# Minibinder mutations against a phage tail assembly protein

Target, the phage tail assembly protein of Kaustia mangrovi: MAPIEYTLLHPKEVSRGRTISTVTLRRPTGKDIRAIGNVRRLEDTDFLVKLVADMSGLELAVIDELDGEDVLALVERVSGFFDSAPARTSTS

Starting binder: SDEEDARQYNRGIKEMIDAQADFFRGLLDIQKNSPPGEQRRLTRKLARRHRRRARRILKRWNAFQAYLARKQ

Backbone model:
């Protein structure tokens, strides 16, 4: 599945005159998948926010300031990478 | 088969992500739609439900990971 581009409902100004309006999510790597598989608790959202940050290339601080609906939409797109993954998965 | 194992792996990963997304969605819904005096109570109820779901998911995931380790 190709990288996904998502348009924020609420663009975020990250610095003077610089606003993020779109987020590109790269494909998850074996390292990302291993990090998910090592989760010991699902009661907080820290690993999910970190995964979104890693796949988007945005800093955690930026993700922390996005509108909650936009964060949820990004998480749902991350989940979409696993809907029909081919049997020939490879990890680097 | 290896194909079935790969599909099960992806289902497990997706299940964990989706549980977190559902929990996050529940928190947002409470913030947006509940009376201010009820938010703490509703959040505790949501957290308990999520905890039960999470325990089931992680139990299955850990069992599947052990199965994969034995195949190698």
């Amino acid at each position: 599945m190709a990288p996904i581009e998502y348009t924020l409902l609420h663009p975020k100004e990250v610095s003077r005159g610089r606003t993020i309006s779109t987020v590109t999510l790269r494909r998850p790597t074996g390292k990302d998948i291993r990090a998910i598989g090592n989760v010991r608790r699902l009661e907080d959202t820290d690993f999910l926010v970190k995964l979104v940050a890693d796949m988007s290339g945005l800093e955690l601080a930026v993700i922390d300031e996005l509108d909650g609906e936009d964060v949820l939409a990004l998480v749902e797109r991350v989940s979409g990478f696993f809907d029909s993954a081919p049997a020939r998965t490879s990890t680097s | 088969s290896d194909e079935e194992d790969a599909r099960q792996y992806n289902r497990g990963i997706k299940e964990m992500i989706d549980a977190q997304a559902d929990f996050f969605r529940g928190l947002l819904d409470i913030q947006k739609n509940s009376p201010p005096g009820e938010q703490r109570r509703l959040t505790r109820k949501l957290a308990r439900r999520h905890r039960r779901r999470a325990r089931r998911i992680l139990k299955r995931w850990n069992a599947f990971q052990a199965y994969l380790a034995r195949k190698q």

All structures and binding effects here are computed rather than measured, and may be mistaken.

## 1. A19->V, F23->Y

Binder A19 has no stable target contact, while F23 rests on target T45. With both mutations installed, the candidate is predicted to be a superior binder and becomes the current lead. V19 grazes target L42, Y23 grazes target E43 and T45, and binder Q65 gains a hydrogen bond to the target G37 backbone. Neither mutation can be credited alone.

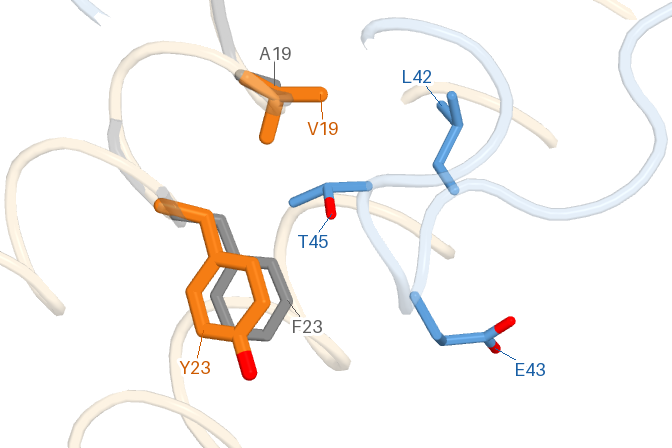
F23->Y and A19->V near target L42, E43 and T45, with old side chains gray, new ones orange and target residues blue. Throughout, dashed lines are the polar contacts of just the one model drawn; some don't hold up in repeat predictions, and the text doesn't count them.

## 2. I13->E, I17->Q

Both binder isoleucines contact target I36 and F82; I13 also meets I33, and I17 meets S79. As a result of these mutations, predicted affinity decreases sharply. No reliable pose emerges, probably because this hydrophobic patch cannot compensate polar groups for losing water.

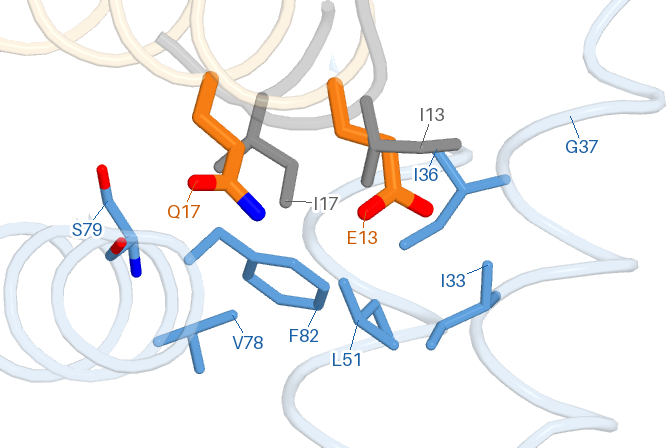
I17->Q and I13->E overlaid on the earlier pose, near target I33, I36, S79 and F82.

## 3. N10->S

Binder N10 makes no lasting target contact. The predicted effect of N10->S is stronger binding, and this candidate becomes the current lead. S10 also lacks steady contacts. Elsewhere, binder Q20, Y23 and A54 gain contacts along target E43–T45, so the benefit may be indirect.

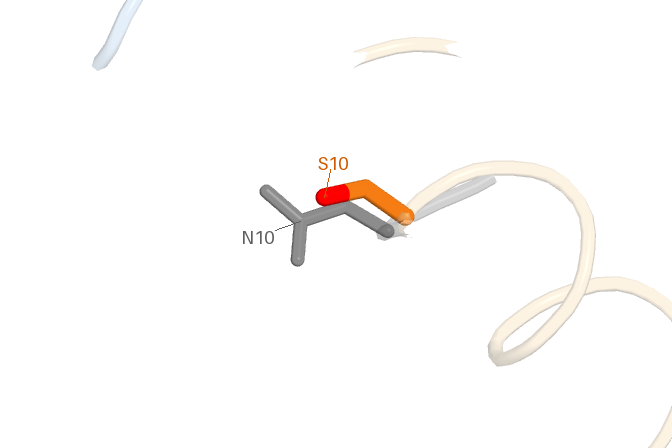
N10->S, with no target residue close enough to draw.

## 4. R25->V

Binder R25 lies against target L72 and forms a salt bridge with target E76. Where R25->V is made, modelled affinity falls steeply. V25 keeps L72 but cannot pair with E76, and binder Q20 and L28 lose contacts too. The damage may therefore extend beyond the missing charge to how the helix sits.

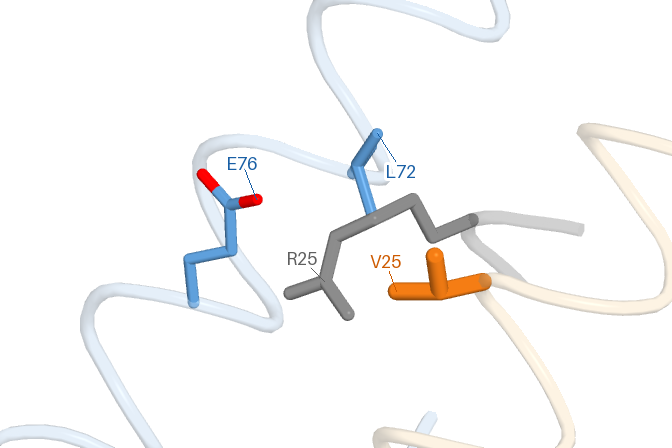
R25->V beside target L72 and E76.

## 5. Y9->K, K32->E, A54->Y, R55->N

Binder Y9 brushes target I33, A54 contacts target L42 and E43, and K32 and R55 form salt bridges with target E69 and E43, respectively. With these mutations installed, the binder is predicted to be far inferior. No dependable pose is found. Removing positive partners for the target's glutamates, or crowding its loop with tyrosine, could be responsible.

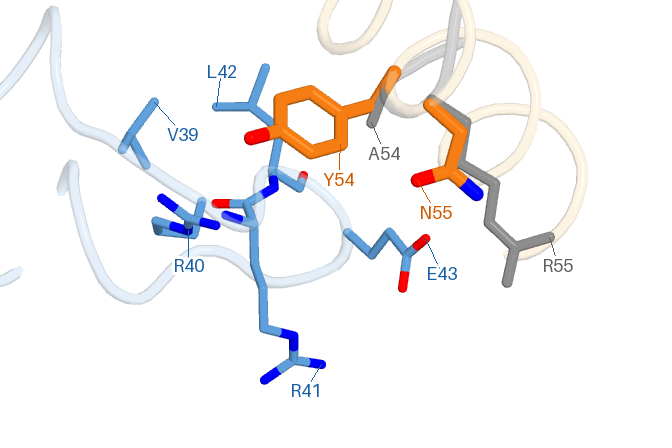
A54->Y and R55->N overlaid on the earlier pose, near target V39–E43.

## 6. L58->F

Binder L58, in helix 2, sits against target loop residues R40 and L42. As a result of L58->F, computed affinity decreases. F58 contacts target V39 and L42, while binder I17 loses target F47 and binder Q20 loses L42 and a hydrogen bond to the target D44 backbone. The ring may disturb the loop's fit against helix 1.

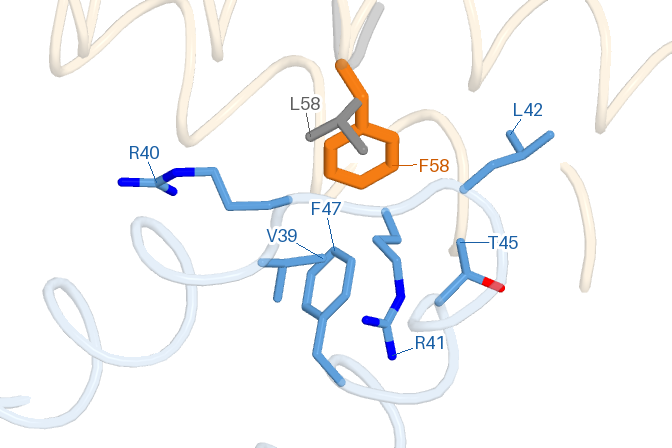
L58->F beside target V39–L42 and F47.

## 7. M16->Q, Q20->A, L28->F, A54->P

Binder M16 contacts target I36 and L42, and Q20 nestles among target L42, T45, F47 and L48, making backbone hydrogen bonds. Binder L28 covers target G68, E69 and L72, and A54 meets target L42 and E43. The expected effect of these mutations is much weaker binding. The pose becomes uncertain; lost central packing and a helix-breaking proline are plausible causes.

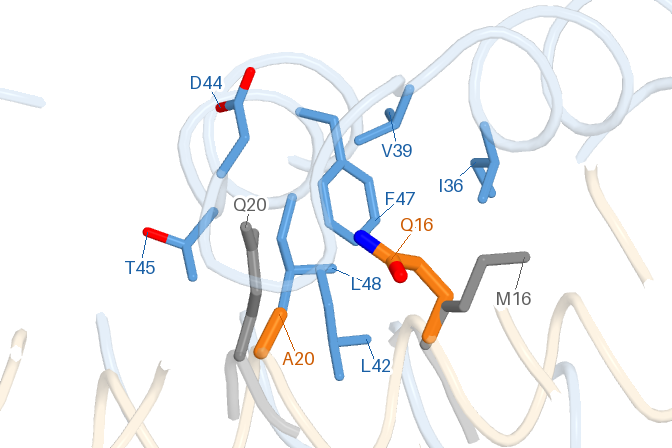
Q20->A and M16->Q near target I36, L42, F47 and L48.

## 8. L58->Y

In the current lead, binder L58 still contacts target R40 and L42. Where L58->Y is made, predicted affinity slips. Y58 reaches target V39, R41 and L42, but binder M16 and I17 lose hydrophobic contacts. As with phenylalanine, aromatic bulk here seems to cost packing on helix 1.

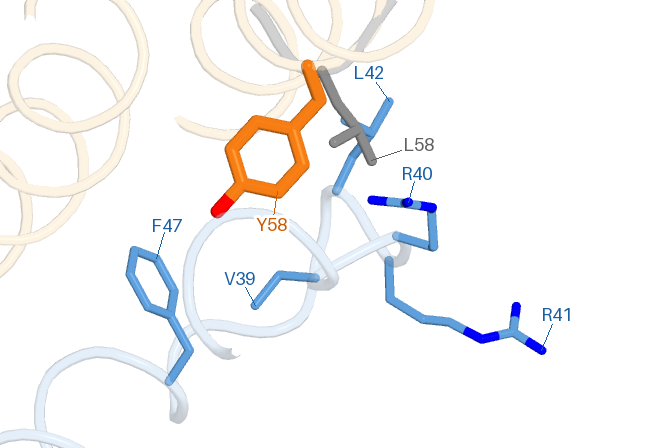
L58->Y beside target V39–L42 and F47.

## 9. Q20->M

Binder Q20 contacts target L42, T45, F47 and L48 and hydrogen bonds to the target backbone at D44 and L48. With Q20->M installed, the candidate is expected to prove a superior binder and becomes the current lead. M20 gives up those bonds and settles among target V39, L42, F47 and L48, a pocket that apparently prefers a flexible nonpolar chain. The salt bridge from binder R25 to target E76 also disappears, so its loss alone is unlikely to explain candidate 4.

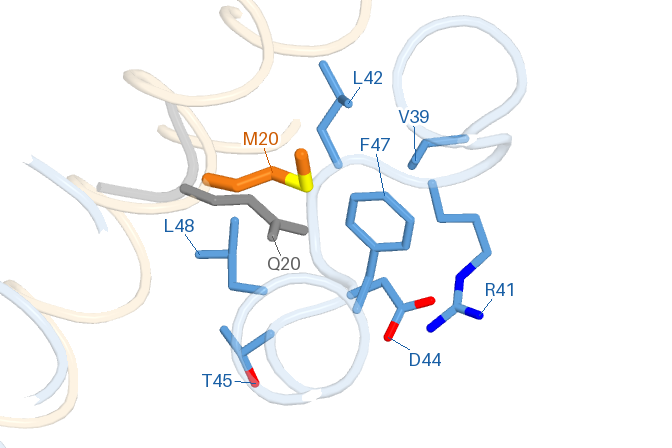
Q20->M among target V39, L42, F47 and L48.

## 10. I17->L, K45->E

Binder I17 contacts target I36, S79 and F82, whereas binder K45 has no stable target partner. As a result of these mutations, predicted affinity roughly holds, and the current lead is retained. L17 makes the same contacts, and E45 remains unengaged.

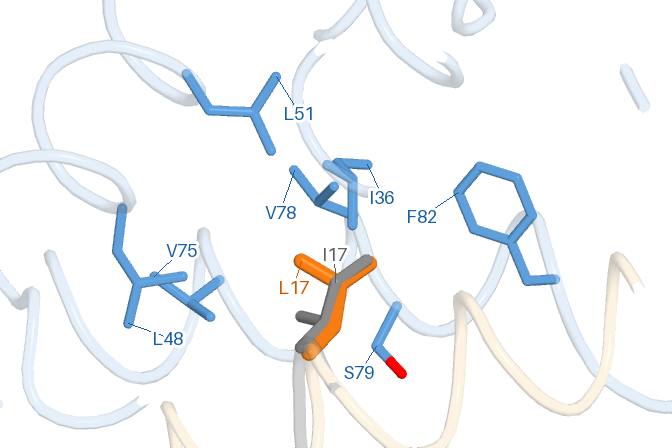
I17->L near target I36, S79 and F82.

## 11. I17->L

This candidate changes only binder I17, which faces target I36, S79 and F82. The modelled effect is binding that is neither stronger nor weaker, so the current lead stands. Leucine keeps these partners, suggesting that either branched shape fits and that K45->E contributes little in candidate 10.

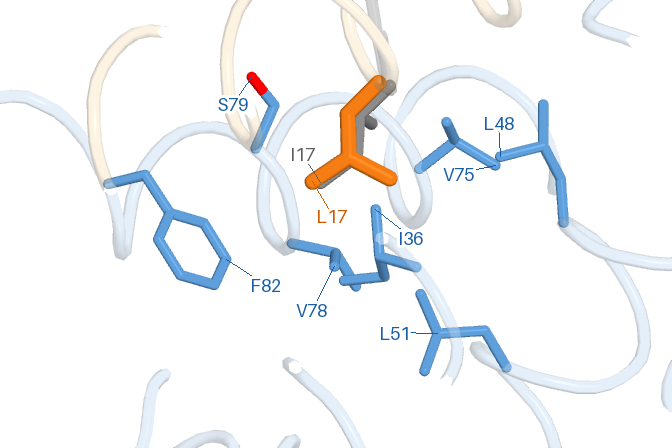
I17->L alone, near target I36, V78, S79 and F82.

## 12. E3->L, S10->L, L28->W, A54->V

Binder E3 has no steady target contact, S10 hydrogen bonds to the target F82 backbone, L28 contacts target G68 and E69, and A54 meets target L42. Where these mutations are made, modelled affinity slips. W28 adds target L72 and V54 keeps L42, but L10 only grazes target I33, and binder K14 and D18 lose their hydrogen bonds to target S79. Binder D18 also approaches the like-charged target D83. These polar penalties may outweigh the added packing.

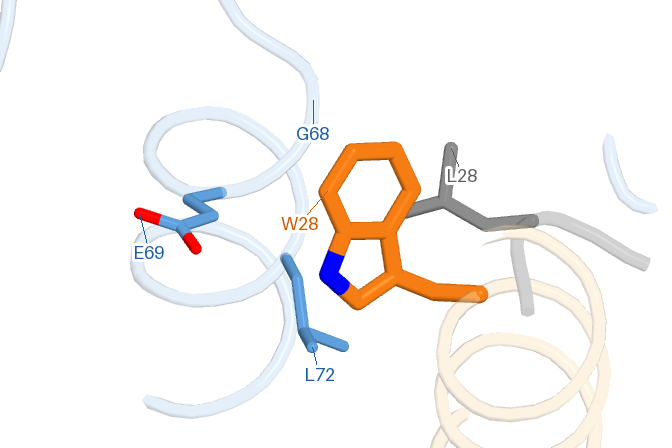
L28->W beside target G68, E69 and L72.

## 13. R11->A, M16->I, I17->L, N62->D

Binder R11 and N62 lack stable target contacts, M16 touches target L42, and I17 contacts target I36, S79 and F82. With these mutations installed, the candidate is predicted to be a superior binder and becomes the current lead. I16 turns to target I36, L17 adds target V78, and D62 forms a salt bridge with target R40. Binder R25 regains its bridge to target E76. Packing and charge pairing may both help, although I17->L alone makes little predicted difference in candidate 11.

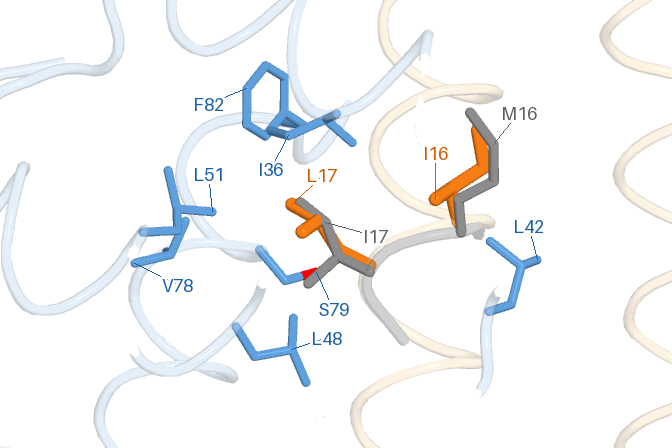
I17->L and M16->I near target I36, L42, V78 and F82.

## 14. Y23->H, F24->R, L27->I, A54->R

Binder Y23 contacts target E43 and T45, F24 covers target T45, V71 and L72, L27 skims T45, and A54 meets target L42. As a result of these mutations, computed affinity decreases greatly. The pose shifts, and H23 and I27 make no steady contact. R24 hydrogen bonds to T45 but loses V71, while R54 pairs with E43 but approaches the positive target R40. The new polar interactions seemingly cannot replace the lost packing.

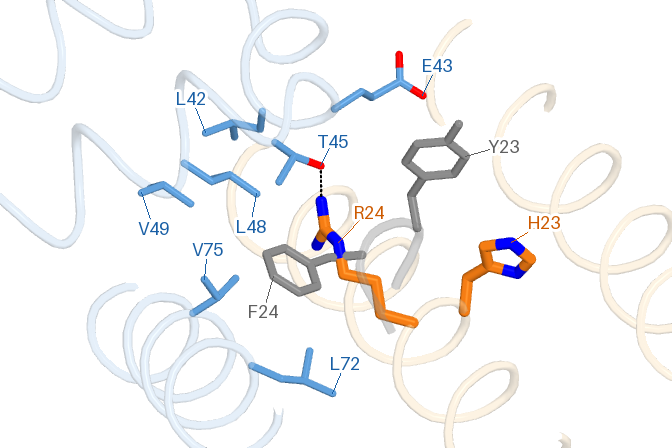
F24->R and Y23->H near target E43, T45 and L72.

## 15. I16->A, V19->A, M20->Q, Y23->F

Binder I16 contacts target I36, V19 meets target L42, M20 fills the pocket around target F47, and Y23 rests on target E43 and T45. The predicted effect of these mutations is far weaker binding. A16 trades I36 for L42, A19 only grazes L42, Q20 loses target V39, D44 and F47, and F23 disengages. The result fits the computed preference for M20, though the other mutations may share responsibility.

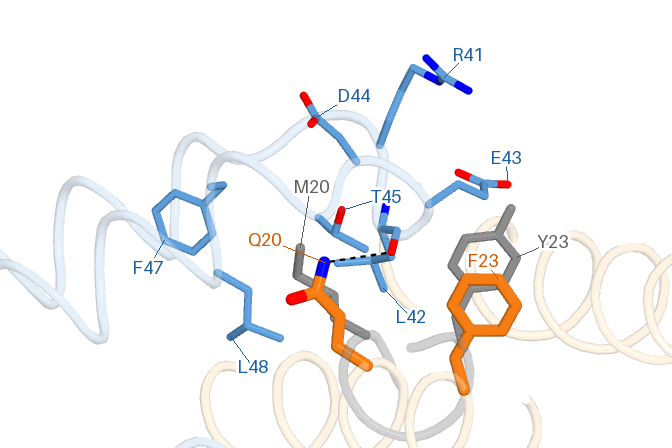
M20->Q and Y23->F near target L42, T45, F47 and L48.

## 16. F24->Y

Binder F24 lies over target T45, V71 and L72. Where F24->Y is made, predicted affinity is essentially preserved, and the current lead is kept. Y24 retains these partners, although binder R25 loses its bridge to target E76. The ring probably does the work, with the hydroxyl merely tolerated.

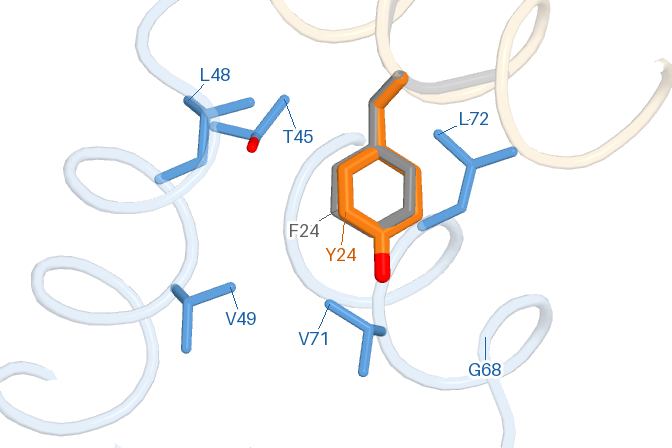
F24->Y beside target T45, V71 and L72.

## 17. S10->I, K14->R, R25->K, I57->D

Binder S10 and I57 lightly touch target F82 and L42, respectively. Binder K14 engages target S79, F82 and D83, and R25 engages target L72 and E76. With these mutations installed, the binder is predicted to be far inferior. No trustworthy pose results. The K14 and R25 swaps conserve charge, making aspartate beside hydrophobic L42 a suspect, but no mutation is isolated.

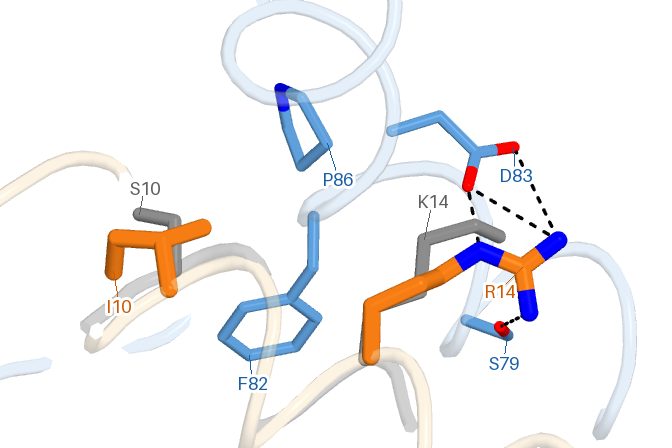
K14->R and S10->I near target S79, F82 and D83.

## Final design and target preferences

Candidate 13 is the best overall and is predicted to bind far better than the starting design. It carries N10->S, R11->A, M16->I, I17->L, A19->V, Q20->M, F23->Y and N62->D.

Final binder: SDEEDARQYSAGIKEILDVMADYFRGLLDIQKNSPPGEQRRLTRKLARRHRRRARRILKRWDAFQAYLARKQ

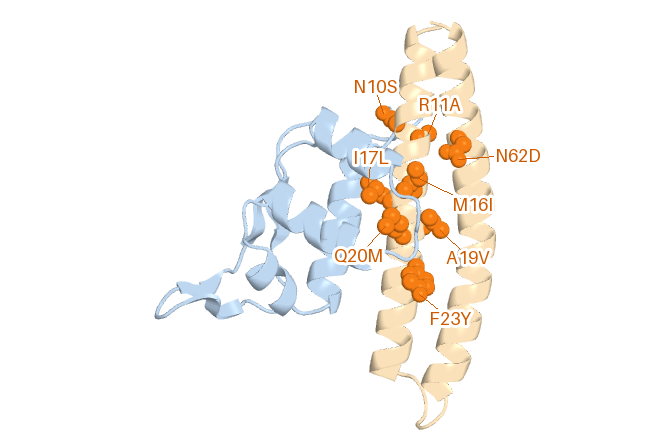
The final complex, with the target pale blue, the binder pale orange and side chains differing from the start as orange spheres.

The predictions favor a hydrophobic stripe along binder helix 1: branched side chains at 13, 16 and 17 against target I36 and its surroundings, methionine at 20 among target V39, L42, F47 and L48, and phenylalanine or tyrosine at 24 over target V71 and L72. On helix 2, leucine at 58 suits the target loop around L42, and W61 hydrogen bonds to the target G37 backbone. Serine is favored over asparagine at binder position 10, for reasons its contacts leave unclear.

Around this core, the best model pairs binder K14, R25, K32, R51 and D62 with target D83, E76, E69, E43 and R40, respectively. The predictions disfavor aromatic rings at binder position 58, valine at 25, glutamine at 20, and polar residues at 13 and 17 together. Replacements for binder A54 appear only in combined mutations with weaker predicted binding, so keeping alanine there is a reasonable but less certain choice.